# Side-chain requirements for a minibinder against nuclear transport factor 2

The site on Hydroidolina nuclear transport factor 2 posed a problem of mixed chemistry. Small aliphatic side chains and aromatic rings lay beside polar groups and a glycine-rich loop, so a binder had to cover nonpolar surface while satisfying hydrogen-bonding groups. All structures and effects described here were computed, and none was measured experimentally.

Target sequence: MDLQTAEAVAIAFCNHYYGMFDTDRSSLASLFYESSLMKFEGDTKIGVEAIMKKLLELPFKVVKHIPTTVDGQPTIDNGVLITVNGQLKTDDDPPHAFSEMFHLKNSGGGWIILNNAFRLSIHNS

Starting 92-residue binder: MKEQIRIIDQMLYVAQNTGDMDEFERLLKRLSKMKGSFNAVFNMSVMKEILKNNDPKDPKVQRIFDELAEQAKKYVKREDKKEKRKNKKKHQ

Co-folded model of the target and the binder:
């Protein structure tokens, strides 16, 4: 996959992923695979069930991701490495900066996330 | 299936020949409302992002658009086969 295509995949994926997340994050289950791995603030979740449990237990009712930078690059496995920086707004809280990574691959029958990592900047008030 | 294939072919034509982003987005919205369209919509969204930043007359871009549309149509055909198999089971 060339760099131009990988960059376009990264942008299109982030639009879809955060649109789904912010609307109904239960719908994200179809993007993860049995061996998908998520690092959430250093906590490791492996597989669709553990990953979805983590996402669904997050303590907010309303969420909005506001990506400010999206970078994509091809991987040797014909996938895309995606890095995102942006602002996360939950409920009535002030926005917090976040960083997120995806390793995305087309698996014959569709697009899947092999790896994900998420970090939030939290105010220590 | 026929309508989704027609829409994808129309989107490919628009991307390669007119560059009309408003028409492309209108067609993408129509496709996104159809059942089982997620992976096809994703591929055509990739085409949209490439179109924003590249000359559609570049032979390399034309080839990428052909490949994206071909794969999008394969996703539509796979979903149609799944639906036909489910319907046969319901009538048994």
């Amino acid at each position: 996959m060339d760099l131009q295509t990988a960059e376009a995949v990264a942008i299109a994926f982030c639009n879809h992923y955060y649109g789904m997340f912010d609307t109904d994050r239960s719908s994200l289950a179809s993007l993860f695979y049995e061996s998908s791995l998520m690092k959430f603030e250093g906590d490791t979740k492996i597989g669709v069930e553990a990953i979805m449990k983590k996402l669904l237990e997050l303590p907010f009712k309303v969420v909005k991701h506001i990506p400010t930078t999206v970078d994509g690059q091809p991987t040797i496995d014909n996938g895309v490495l995606i890095t995102v920086n942006g602002q996360l707004k939950t409920d009535d809280d002030p926005p917090h900066a976040f960083s997120e990574m995806f390793h995305l691959k087309n698996s014959g029958g569709g697009w899947i996330i092999l790896n994900n990592a998420f970090r939030l900047s939290i105010h220590n008030s | 299936m026929k309508e989704q294939i027609r829409i994808i072919d129309q989107m490919l034509y628009v991307a390669q020949n007119t560059g009309d982003m408003d028409e492309f987005e209108r067609l993408l919205k129509r496709l996104s409302k159809m059942k089982g369209s997620f992976n096809a919509v994703f591929n055509m969204s990739v085409m949209k992002e490439i179109l924003k930043n590249n000359d559609p007359k570049d032979p390399k871009v034309q080839r990428i658009f052909d490949e994206l549309a071909e794969q999008a149509k394969k996703y539509v055909k796979r979903e149609d086969k799944k639906e036909k198999r489910k319907n046969k089971k319901k009538h048994q």

The binder met the target mainly through its third helix, with further contacts from the following loop and fourth helix. Each candidate carried one binder mutation and was compared with the incumbent, the best design up to that point.

## The third helix and the contact with target Asp2

The first candidate changed Glu49 to Ala, removing a third-helix side chain that lay against target Ala8, Ile11 and Ala12. The predicted effect was highly unfavorable. No reliable bound arrangement emerged, which suggested that a methyl group could not replace glutamate along this target helix.

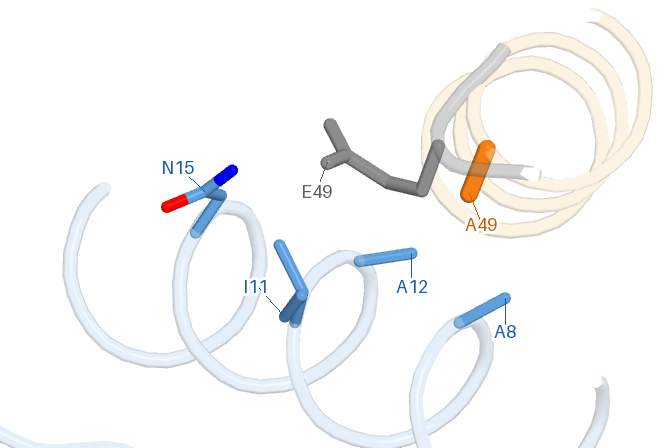
Glu49 to Ala near target Ala8, Ile11, Ala12 and Asn15, with the old side chain gray, the new one orange and target residues blue. In every panel, a dashed line is a polar contact in that particular model; the text follows the consensus of the predictions, so the two can differ.

Asn43 to Tyr replaced a third-helix amide that hydrogen-bonded to target Trp111. Relative to the incumbent, it made the modelled interaction much weaker. The complex could not be placed with confidence, perhaps because the bulky ring did not fit where the compact amide had bonded.

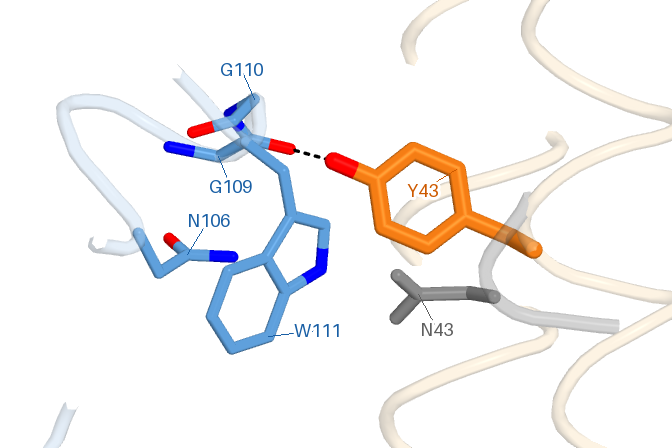
Asn43 to Tyr near target Asn106, Gly109, Gly110 and Trp111.

Lys60, in the fourth helix, formed a salt bridge with target Asp2 and was mutated to Ser. The variant was predicted to bind about as well as the incumbent, which was retained. Serine made no persistent target contact, so the ion pair appeared dispensable, as solvent-exposed ones often are.

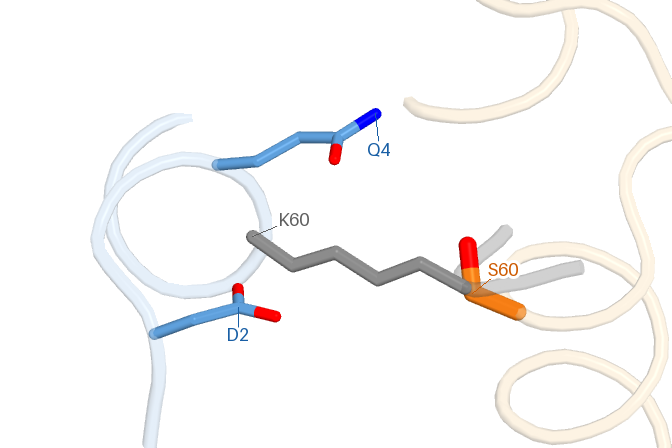
Lys60 to Ser near target Asp2 and Gln4.

Glu49 to Arg reversed the charge beside target Ala8, Ile11 and Ala12. All told, this variant was expected to bind far more weakly. It yielded no dependable pose. Arginine also has an aliphatic stem, so a stretch of methylene groups alone was apparently insufficient.

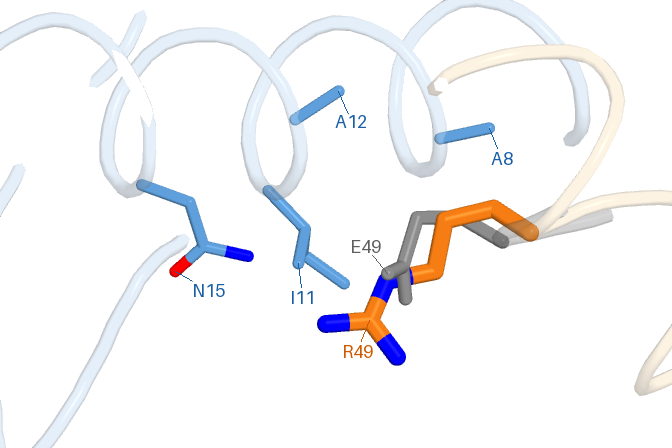
Glu49 to Arg near target Ala8, Ile11, Ala12 and Asn15.

Ser45 to Met removed a third-helix hydrogen bond to target His16. Predicted binding was essentially unchanged, and the mutation was not kept. Methionine rested against target Ala12, Asn15 and His16, and this added packing may have offset the lost bond.

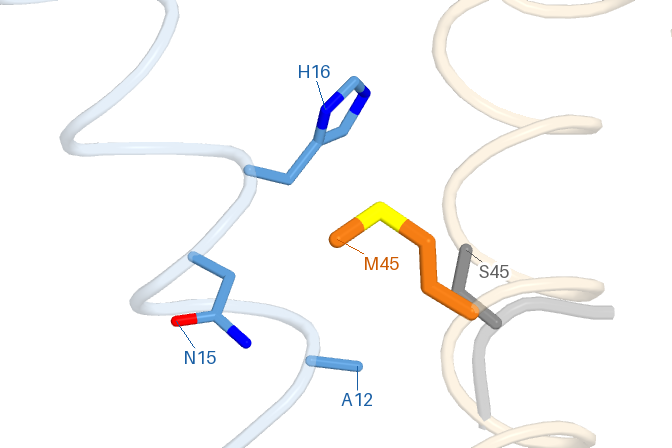
Ser45 to Met near target Ala12, Asn15 and His16.

Glu49 to His put an imidazole in place of the side chain covering target Ala8, Ile11 and Ala12. The computed effect was unfavorable, though less so than with Ala or Arg. The binding geometry was again uncertain. Histidine presumably reproduced neither the shape nor the charge of glutamate.

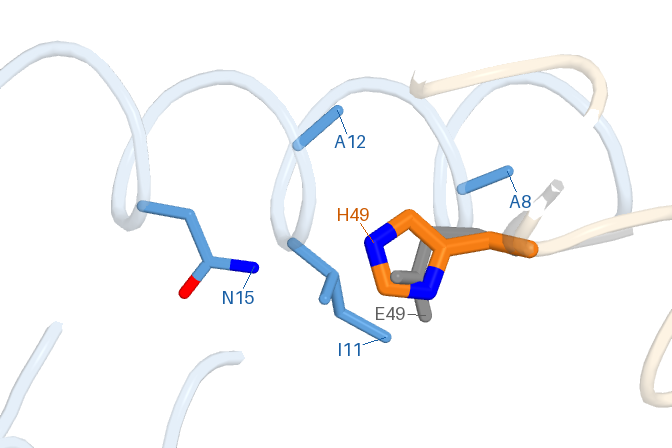
Glu49 to His near target Ala8, Ile11, Ala12 and Asn15.

## The hydrophobic center and the ends of the third helix

Phe42 sat among target Val9, Ala12, Phe13 and Trp111 and was mutated to Leu. This strengthened the predicted interaction, and the candidate became the incumbent. Leucine kept contact with Ala12, Phe13 and Trp111 but not Val9. An aliphatic side chain may have fitted between the target's rings more easily than a rigid phenyl group.

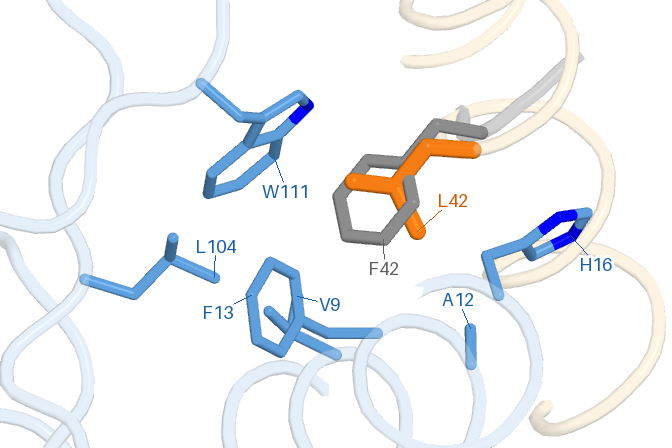
Phe42 to Leu near target Val9, Ala12, Phe13, His16, Leu104 and Trp111.

Asn53 to Lys altered a residue at the end of the third helix that had no stable target contact. The variant behaved as an improved binder in the prediction and became the incumbent, now carrying Leu42 and Lys53. Lysine made no stable contact either, and binder Val41 lost its contact with target His16. The contacts did not explain the gain, although lysine's greater helix propensity might have contributed.

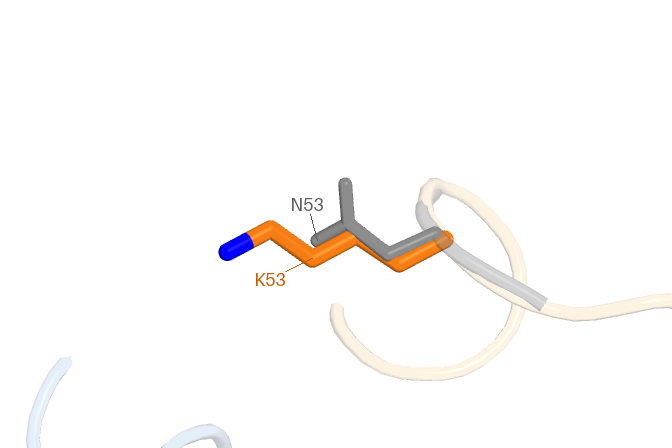
Asn53 to Lys, with no target residue near enough to be shown.

Asn39, early in the same helix, touched target Gly110 and hydrogen-bonded to the backbone of Trp111. It was mutated to Asp. Overall, the variant was predicted to bind far more weakly. Yet aspartate kept both interactions and added packing against Trp111, while binder Val41 regained target His16. The cost may have come from partly burying a charge, or from losing the amide's ability to donate hydrogen bonds.

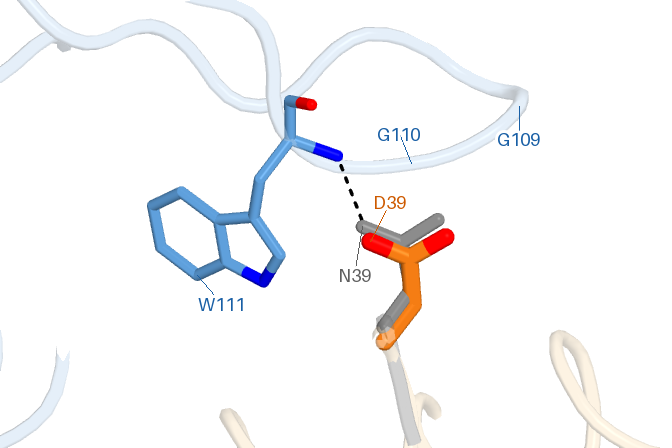
Asn39 to Asp near target Gly109, Gly110 and Trp111.

## The fourth helix

Lys60 to Pro removed the salt bridge with target Asp2. Modelled binding was reduced. Proline had no lasting target contact, although binder Val41 again reached target His16. Because serine had lost the same bridge without penalty, proline's constraint on the helix backbone was the likelier cause.

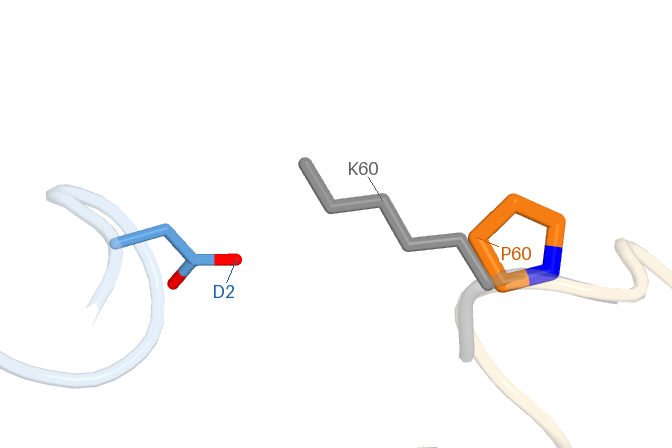
Lys60 to Pro near target Asp2.

Lys74 to Glu reversed the charge of a residue with no consistent target contact. It had no appreciable predicted effect and was not adopted. Glutamate did not engage the target either, suggesting that charge mattered little here.

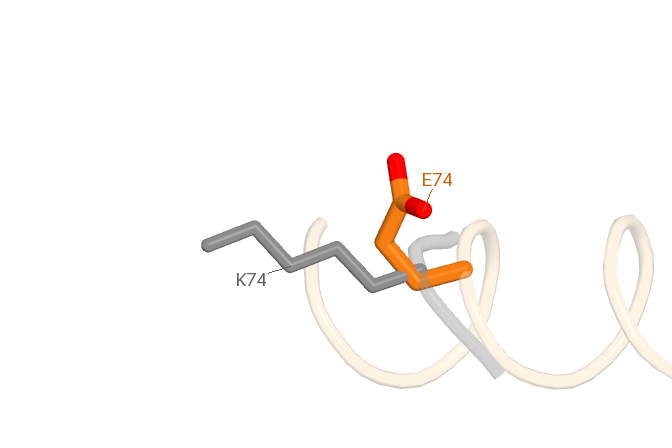
Lys74 to Glu, with no target residue within drawing range.

## Along the third helix

Phe38, which lay against target His16, Met20 and Leu31, was mutated to Gln. The computed interaction was neither stronger nor weaker, and the incumbent stood. Glutamine kept His16 and Met20, lost Leu31 and hydrogen-bonded to target Ser30. Binder Leu42 also gained contact with target His16, and binder Glu49 with target Ala12, while binder Ser45 lost its hydrogen bond to His16. These exchanges may have roughly balanced.

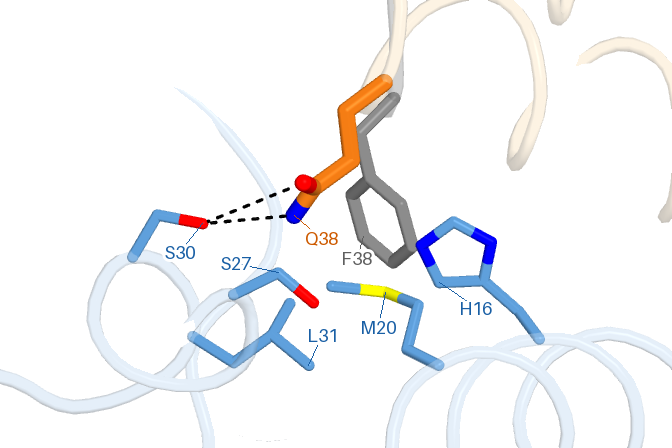
Phe38 to Gln near target His16, Met20, Ser27, Ser30 and Leu31.

Glu49 to Asn shortened and neutralized a side chain that, in the incumbent, touched target Ala8 and Ile11. The variant was modelled as a severely compromised binder. Asparagine touched Ala8 and hydrogen-bonded to its backbone but no longer reached Ile11. With Ala, Arg and His, this pointed to a need for glutamate's combination of reach and negative charge, although no salt bridge was seen.

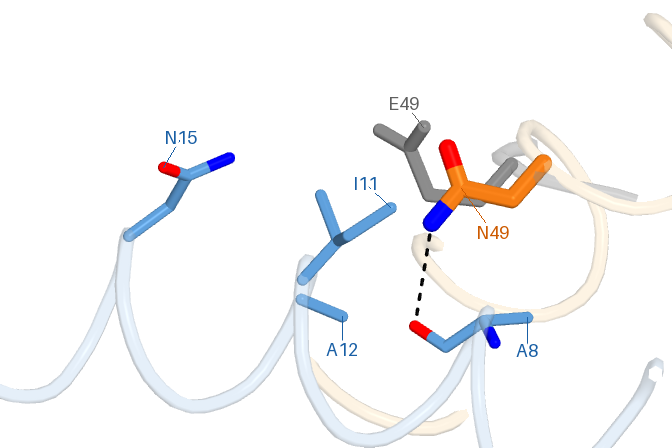
Glu49 to Asn near target Ala8, Ile11, Ala12 and Asn15.

Met44 to Ile changed a residue with no sustained target contact. The resulting variant was expected to bind much more weakly. Isoleucine also stayed clear of the target, but other contacts shifted. Binder Asn39 gained packing with target Trp111, binder Val41 met target His16, and binder Asn43 hydrogen-bonded to the backbone of target Gly109. In the fourth helix, Tyr75 lost its hydrogen bond to target Asn106, and Arg78 left target Gly109. The β-branched side chain may have disturbed how the binder's helices sat together.

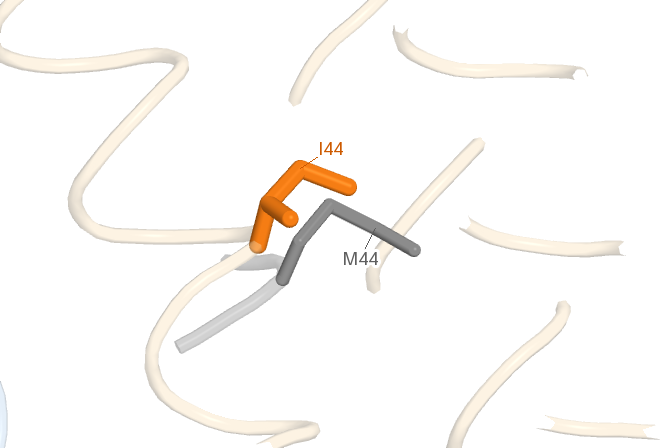
Met44 to Ile, with no target residue close enough to appear.

Ser45 to Gln replaced the hydroxyl that bonded to target His16 with a longer amide. Predicted binding fell sharply. Glutamine only grazed target Ala12 and His16, and binder Val41 regained contact with His16. Methionine had been tolerated in the starting design, so length alone was an unlikely cause. Glutamine seemed to give up the hydrogen bond without supplying compensating packing.

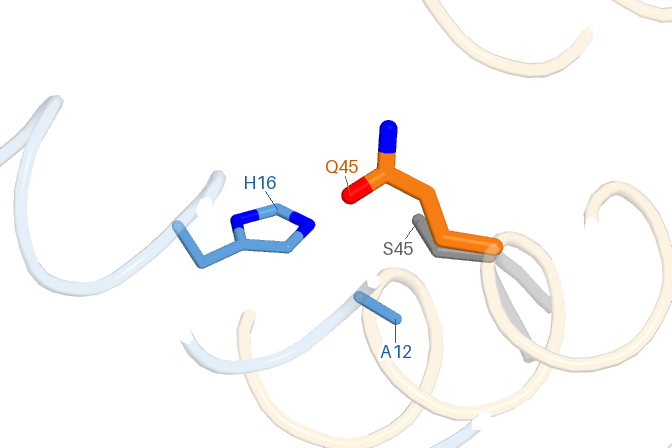
Ser45 to Gln near target Ala12 and His16.

## The contacts with target Trp111 and Asp2

Leu42, in contact with target Ala12, Phe13 and Trp111, was mutated to Met. The predicted effect was favorable, and this candidate became the incumbent. Methionine kept those contacts and recovered target Val9, while binder Asn39 gained packing against Trp111. Phenylalanine had touched the same target residues, so methionine's advantage probably lay in a flexible chain that could conform to the pocket.

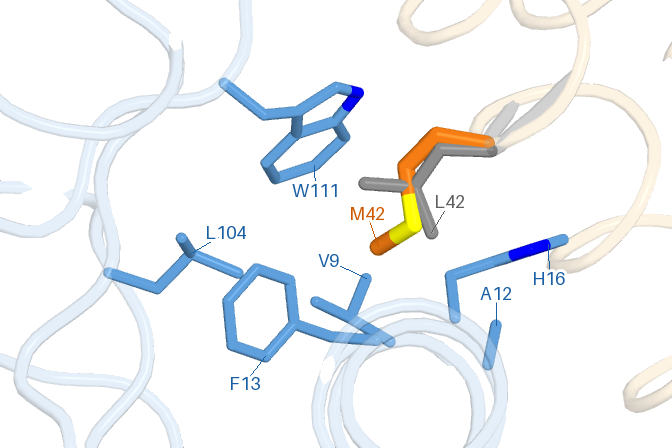
Leu42 to Met near target Val9, Ala12, Phe13, His16, Leu104 and Trp111.

Lys60 to His replaced the salt-bridge partner of target Asp2. The modelled interaction remained about as strong as the incumbent's, and lysine was kept. Histidine hydrogen-bonded to Asp2. As with serine, the result suggested that the exact interaction here mattered little.

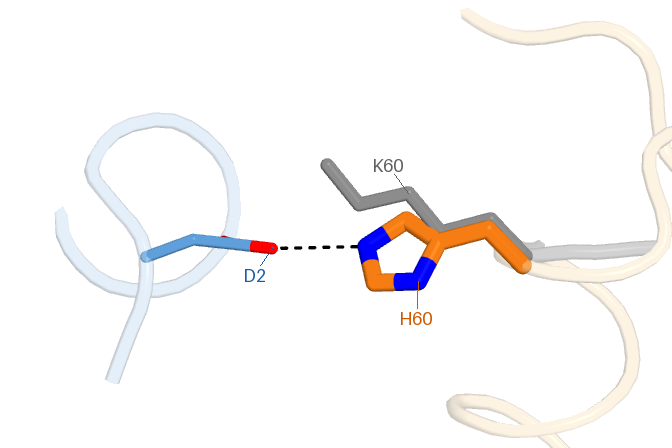
Lys60 to His near target Asp2.

## The complete interface

The best design differed from the start by Phe42 to Met, reached through Leu, and Asn53 to Lys. It was predicted to bind far better than the starting design, and its interface was modelled with confidence.

Final binder: MKEQIRIIDQMLYVAQNTGDMDEFERLLKRLSKMKGSFNAVMNMSVMKEILKKNDPKDPKVQRIFDELAEQAKKYVKREDKKEKRKNKKKHQ

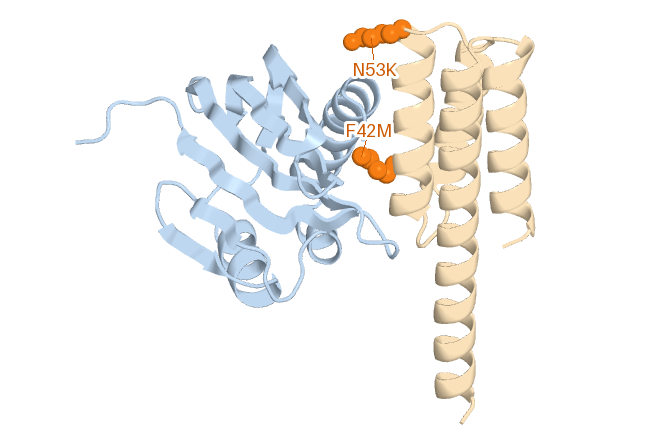
The final complex, with the target pale blue, the binder pale orange and the side chains that differ from the start as orange spheres.

The predictions favored a flexible hydrophobic side chain at binder position 42, with Met ahead of Leu and Leu ahead of Phe, in the pocket formed by target Val9, Ala12, Phe13 and Trp111. Around it, they favored Asn39 and Asn43 hydrogen-bonding to target Trp111, and Glu49 lying along target Ala8 and Ile11. Position 45 accepted a serine that bonded to target His16 or a methionine that covered it. Position 38 accepted Phe or Gln, and position 60 accepted Lys, Ser or His.

Binder Val46, Ile50, Asn54, Tyr75 and Arg78 also contacted the target but were never varied, so their requirements remained unknown. Away from direct contact, the predictions favored Lys53 and retaining Met44. They argued against Asp at 39, Tyr at 43, Ile at 44, Gln at 45, Pro at 60 and every tested replacement of Glu49.